Our target is a Rieske domain-containing protein, from a family known for carrying an iron-sulfur cluster. The site is a patch of strands and loops, where hydrophobic side chains and glycines lie among a few charged residues.

Here is the target's sequence: MQYEQAQSMSVVYNLGLATRVPLGEGRTFTVGERTVAVFRTRSGALLATQAECPHQRGPLADGLLGGNVLVCPLHGYKFDIKTGLAVGHACGSLKTYTVELSDREEILLRVEDS

And here is the 90-residue minibinder we start from: MIKRKYYLDLGGDLYIKVIQESEEAPVVFMILNESLDDNSFYYGEITNPSDKPKIDEIVEFAKKAKSKEEIKNFIKKLLPDIEIEYYKVQ

Backbone model:
């Protein structure tokens, strides 16, 4: 009898050069069977979230990032992009992803299947 | 479908960001400074179809503005009924 157990697995995807995401903007990437929004702050920091807003699937990569606050472009729901937690409203949170630069300035995205 | 996207560096760490995903979508804007010590921004939406093109006038004014408050005040003058939100993140 095979028994299945949920495991926390971590896979690192190389999404190419960080310059694919302009400073202060976000871009959507296809990562395995999902889509992810990757943002680059003016200081060059990388941040990553699920691609769609949890309420109406607004495209978060087109959203507006001010400080750590990401604003969905469709209905203005706001989220702390580092934690995924809602800001100023009671709604669902965003899934966030660990993202960092390689030594060649490439986007390394870590995805945990749980 | 008409989409708008204006992501403008206005100088002095001042930025205006505008997005409209489709002709039917609201015009969403954010006015911010991008500095280590200022995580605050003004946010608003233009939903009335006849008002949506006015965002172009707002963007042109923003290119000459010196502060977030100047732009916000211009928007309120142009669109007296608009609600503009202020967020300050610690």

Every structure and binding outcome here is computed, and none is measured in a laboratory.

The binder meets the target mainly through five strands. Its Ile19, Met30 and Phe41 rest on the stretch that includes the target's Leu64, Gly66, Val69 and Pro73, while its Glu85 forms a salt bridge with the target's Lys78. Each step mutates the best design so far, which we call the baseline, and is compared with it.

We begin with Tyr87Glu, and predicted binding improves. This position, on the binder's fifth strand, lies against the target's Lys78 both before and after, while the binder's Tyr43 loses its contact with that lysine. A carboxylate may suit the positive neighbor, although no new salt bridge appears. Glu87 goes into the baseline.

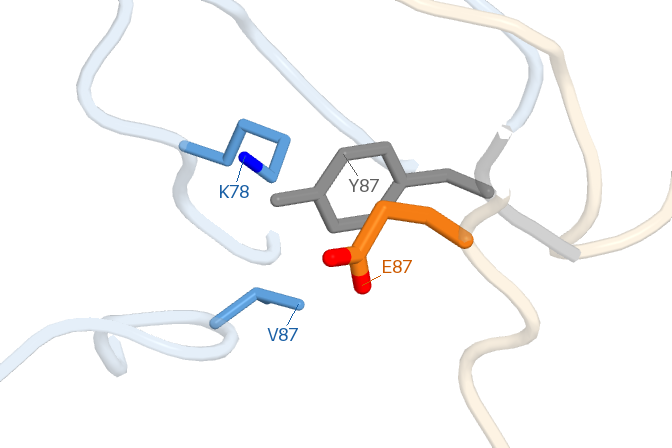
Tyr87Glu, with the old side chain in gray, the new one in orange, and the target's Lys78 and Val87 in blue. Throughout, dashed lines are the polar contacts of just the one model drawn; the text counts only contacts that most of the models share.

Against the baseline, Tyr15Lys/Lys17Arg/Asp37Asn is predicted to lose on binding. On the second strand, Tyr15 hydrogen bonds to the target's Arg42, and Lys17 to the backbone of the target's Leu65. Asp37 sits in a loop with no lasting partner. The mutant cannot be placed reliably on the target, so we cannot tell which change does the harm, and we keep none.

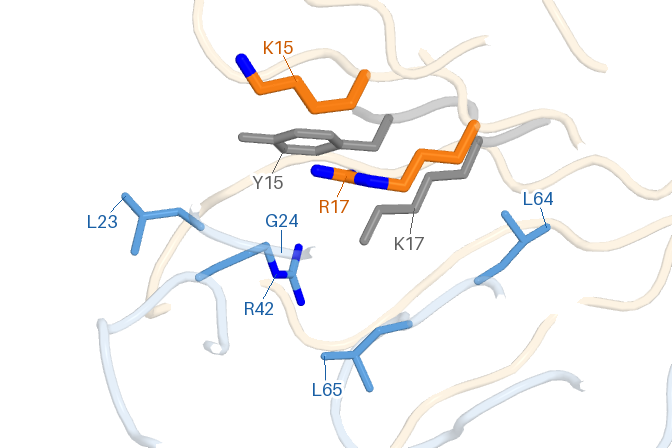
Tyr15Lys and Lys17Arg near the target's Gly24, Arg42, Leu64 and Leu65.

With Glu34Asp in place, the binder is expected to underperform the baseline. Glu34, on the third strand, leans on the target's Arg42. Aspartate keeps the charge but is one methylene shorter, so reach may matter, though the mutant gives no dependable bound structure to check this against. Glu34 stays.

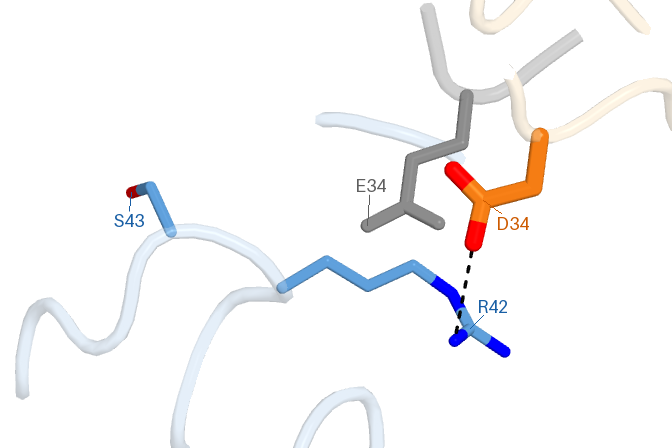
Glu34Asp beside the target's Arg42 and Ser43.

The Glu21Arg/Glu34Pro/Glu87Gln variant is predicted to leave the binder less able to bind the target. In the baseline, loop residue Glu21 touches the target's Pro59, Asp62 and Leu74, while Glu34 and Glu87 meet the target's Arg42 and Lys78. How the mutant docks is uncertain. Proline could disturb the third strand, and the net charge shifts sharply, but we cannot separate these effects. The baseline stands.

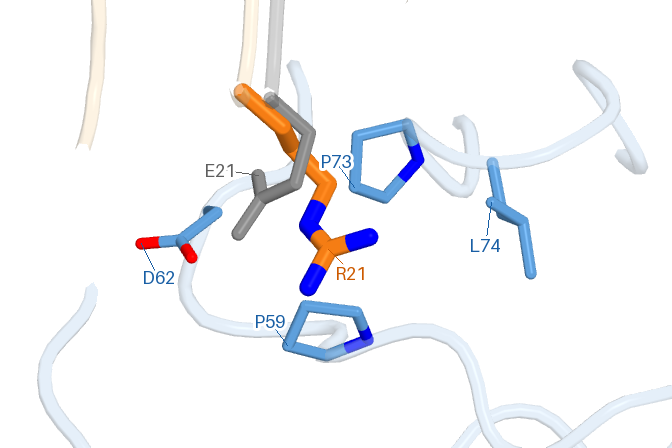
Glu21Arg with the target's Pro59, Asp62, Pro73 and Leu74.

Against the target, the Ile19Thr variant performs worse than the baseline in the predictions. Ile19, on the second strand, nestles against the target's Leu64 and Pro73, and with threonine no convincing complex emerges. A smaller, polar side chain plausibly covers that greasy surface poorly. We keep Ile19.

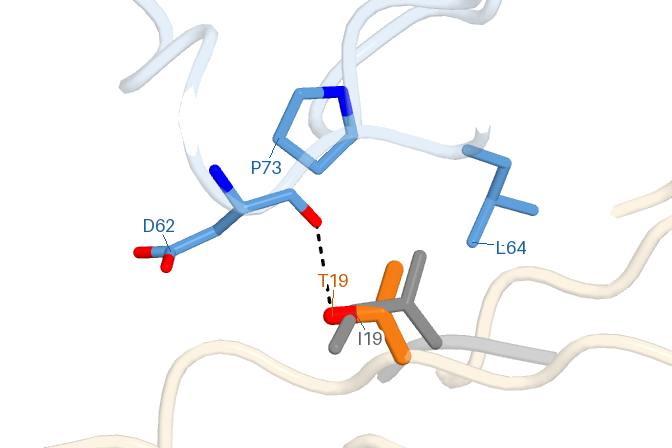
Ile19Thr facing the target's Asp62, Leu64 and Pro73.

When introduced into this binder, Val28Gln greatly improves predicted binding. Valine, on the third strand, only grazes the target's Leu64 and Pro73. Glutamine settles against Pro73 and hydrogen bonds to the backbone of the target's Cys72. Elsewhere, the binder's Tyr43 regains the target's Lys78, while its Ile19 and Met30 let go of the target's Pro73 and Val71, respectively. The longer reach and the bond to the backbone seem to outweigh those losses. Gln28 is carried forward.

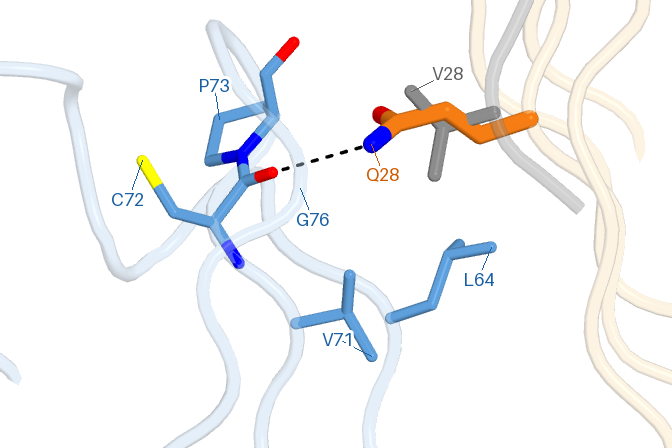
Val28Gln among the target's Leu64, Val71, Cys72 and Pro73.

Next comes Glu87Tyr, and predicted binding roughly holds. By now Glu87 merely brushes the target's Val87, whereas tyrosine lies against both that valine and the target's Lys78. This reverses our first mutation at no clear cost, so glutamate's advantage apparently depends on the rest of the interface. The baseline retains Glu87.

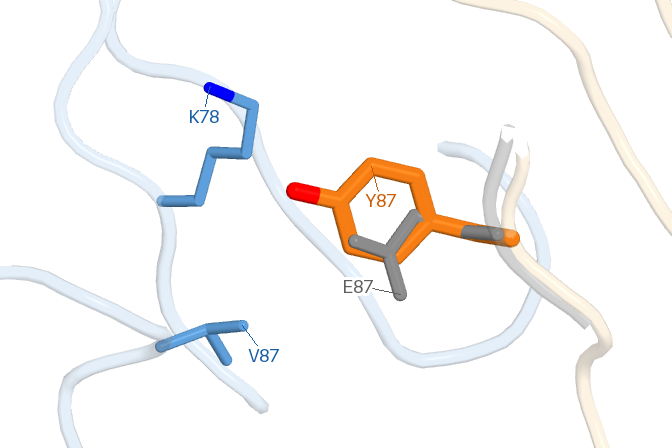
Glu87Tyr next to the target's Lys78 and Val87.

Compared with the baseline, Leu32Ile loses on computed binding. On the third strand, Leu32 lightly touches the target's Leu65 and Gly66, and isoleucine keeps only the light touch on Leu65. The binder's Glu21 also comes off the target's Leu74. Moving the side chain's branch point may shift the fit, but these small changes explain little. We set this variant aside.

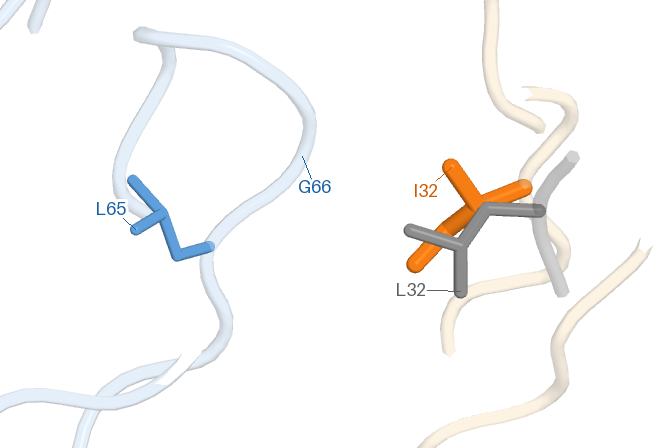
Leu32Ile alongside the target's Leu65 and Gly66.

With Ile2Arg/Glu85Arg in place, the binder is predicted to fall far short of the baseline. Position 2, in a loop, gives up a faint contact with the target's Asp62. On the fifth strand, Glu85's salt bridge to the target's Lys78 is replaced by neighboring positive charges. New contacts with the target's Gly63 and Pro73 do not compensate. The charge reversal is the natural suspect, though it is not tested alone, and both mutations are dropped.

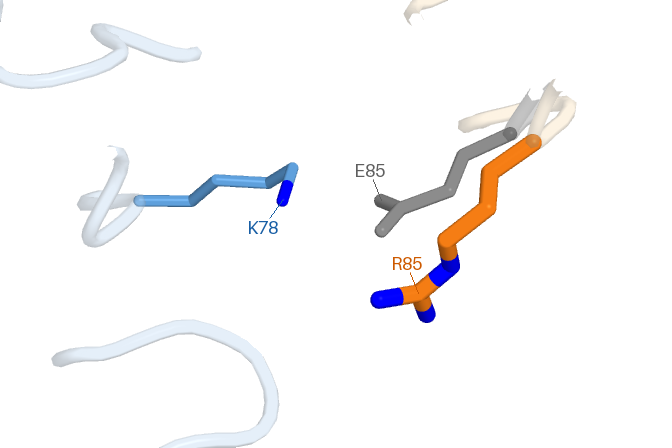
Glu85Arg opposite the target's Lys78.

The Ile2Val variant is expected to leave the binder less able to hold its target. The slight contact with the target's Asp62 disappears, and the binder's Glu21 parts from the target's Leu74. Perhaps isoleucine helps seat this edge of the binder, so position 2 could share the blame for the previous step. Ile2 remains.

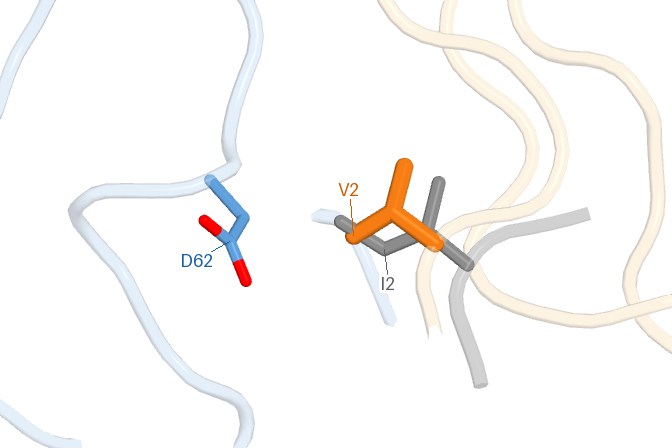
Ile2Val near the target's Asp62.

As modelled, the Glu45Tyr variant performs far worse than the baseline. Glu45, on the fourth strand, skims the target's His75 and Gly76, and tyrosine finds no stable partner. Meanwhile the binder's Gln28 gains a hydrogen bond to the backbone of the target's Pro73, and its Glu21 no longer rests on the target's Asp62. These contacts do not account for so large a loss. We keep Glu45.

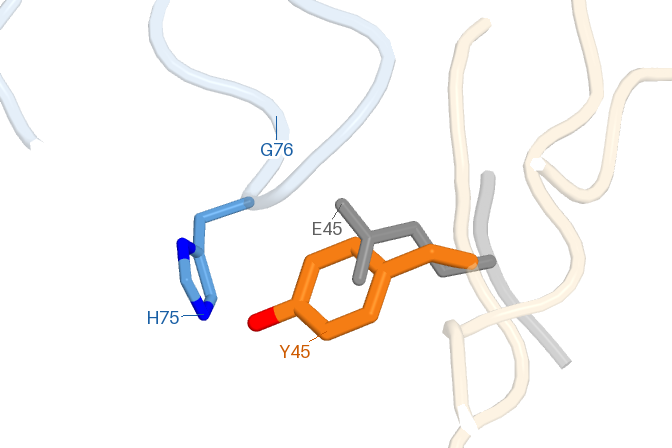
Glu45Tyr by the target's His75 and Gly76.

Introduced together, Tyr7Asn/Leu36Gln improve predicted binding. On the first strand, Tyr7 lies across the target's Glu25 and Leu64. Asparagine gives up the leucine but stays against the glutamate and hydrogen bonds to it. Loop position 36 loses a glancing contact with the target's Ser43. An amide donating to a carboxylate is an appealing explanation, but the credit belongs to the pair, and both join the baseline.

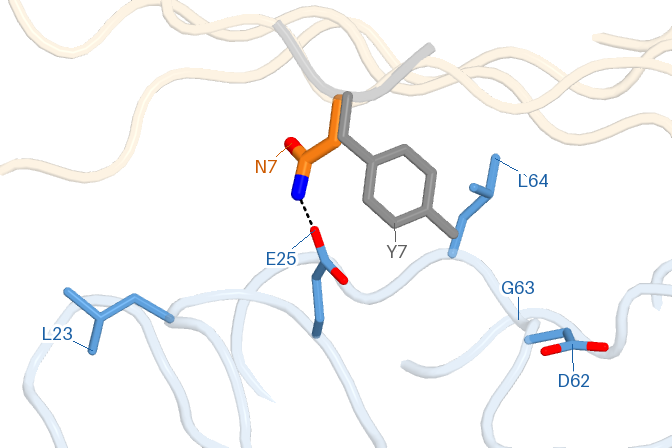
Tyr7Asn with the target's Leu23, Glu25, Gly63 and Leu64.

Predicted binding with Ile2Ala/Glu21Lys worsens sharply. Position 2 again loses touch with the target's Asp62. Glu21 fits against the target's Asp62, Pro73 and Leu74, and lysine retains only Pro73. You might expect lysine to help by relieving the repulsion from Asp62, yet it forms no salt bridge there. Lost packing may be the cost, but either mutation could contribute, and neither is kept.

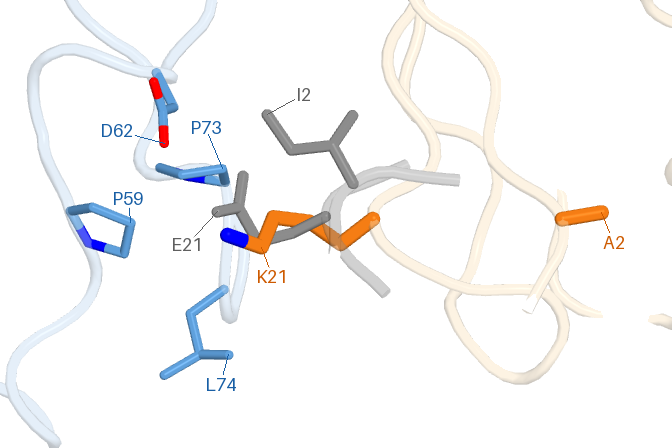
Ile2Ala and Glu21Lys around the target's Pro59, Asp62, Pro73 and Leu74.

Against the baseline, Tyr15Arg/Ala25Leu/Leu32Ile is predicted to win on binding. In a binder loop, Leu25 reaches the target's Leu74, where alanine has no regular contact. Ile32 now sits firmly on the target's Gly66, and the binder's Val89 picks up the target's Gly67. Arg15, however, trades a hydrogen bond to the target's Arg42 for a like charge beside it. The added hydrophobic contact may outweigh that penalty. Remember that Leu32Ile alone does worse in an earlier baseline, so it either depends on context or is carried by its companions. All three go forward.

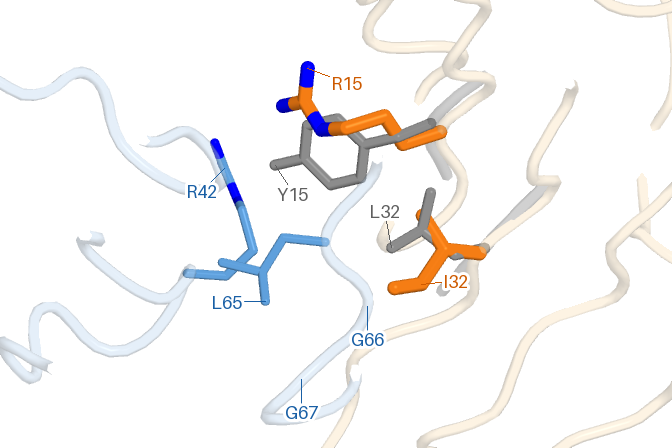
Tyr15Arg and Leu32Ile with the target's Arg42, Leu65, Gly66 and Gly67.

With Phe41Val in place, the binder is expected to trail the baseline. Phe41, on the fourth strand, spans the target's Gly66 and Val69, while valine reaches only Gly66. The binder's Glu34 also loses a hydrogen bond to the backbone of the target's Gly67. Glycine leaves room for a broad ring, which valine is probably too small to replace. Phe41 stays.

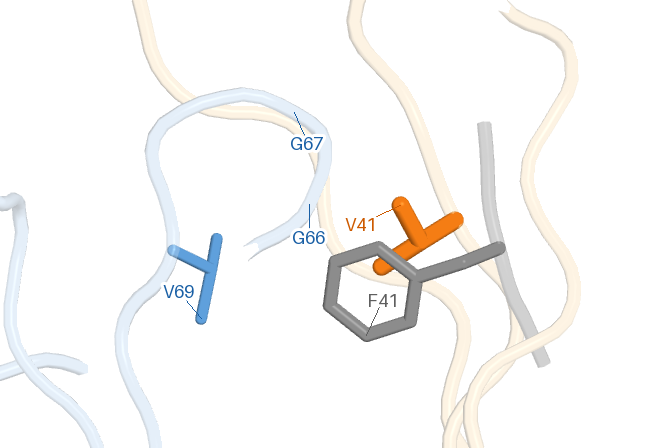
Phe41Val over the target's Gly66, Gly67 and Val69.

The Val89Ile variant is predicted to leave the binder about as able to bind as before. On the fifth strand, either side chain covers the target's Gly66 and Gly67. Isoleucine loses the target's Val69, and the binder's Ile32 slips off Gly66, apparently at little cost. With nothing gained, we keep Val89.

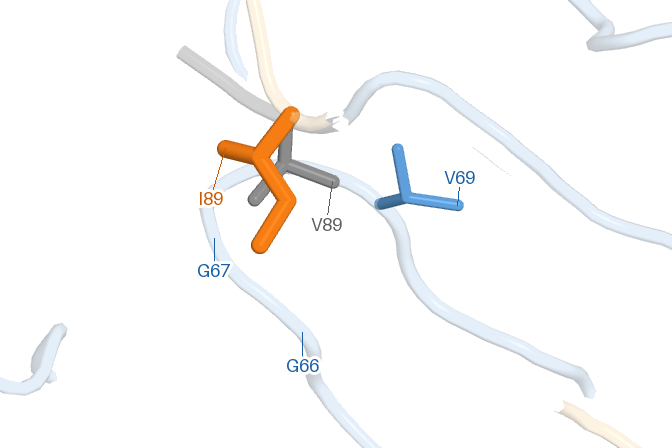
Val89Ile beside the target's Gly66, Gly67 and Val69.

The best design overall therefore carries Tyr7Asn/Tyr15Arg/Ala25Leu/Val28Gln/Leu32Ile/Leu36Gln/Tyr87Glu, and it is predicted to bind far better than the starting design, with a confidently modelled interface.

Its sequence is: MIKRKYNLDLGGDLRIKVIQESEELPVQFMIINESQDDNSFYYGEITNPSDKPKIDEIVEFAKKAKSKEEIKNFIKKLLPDIEIEYEKVQ

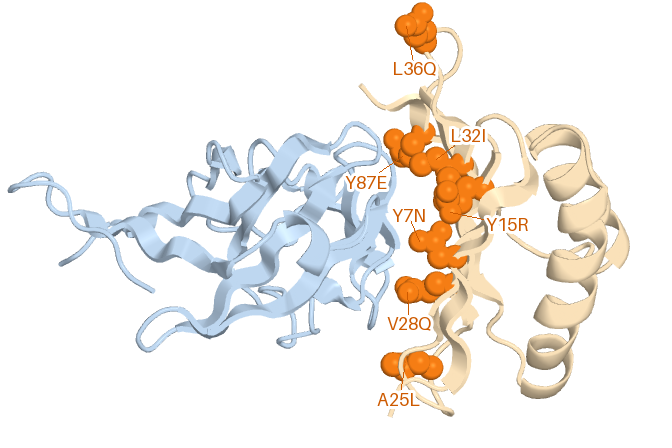
The whole final complex, with the target in pale blue, the binder in pale orange, and side chains that differ from the start as orange spheres.

So what does this target want? The predictions favor hydrophobic cover over its leucines, valines and glycines. On the binder, that means Ile19 and Met30 over the target's Leu64, a large ring at 41 over the target's Gly66 and Val69, and valine or isoleucine at 89. The binder's Tyr43 covers the target's Val71, and its Leu25 extends the patch to the target's Leu74, though neither is tested alone.

They also favor polar side chains that reach a partner. The clearest case is the binder's Gln28, bonded to the backbone of the target's Cys72. Glutamates at binder positions 34 and 85 pair with the target's Arg42 and Lys78. The binder's Lys5 and Asn7 engage the target's Glu25, and its Lys17 bonds to the target's backbone at Gly24 and Leu65. Binder position 87 is more forgiving, accepting glutamate or tyrosine once Gln28 is present.

And they argue against shortening the binder's side chains at 2, 34 or 41, or placing threonine at 19 or tyrosine at 45. Positive charges at 21 and 85 also look risky, although that evidence comes only from combined mutations.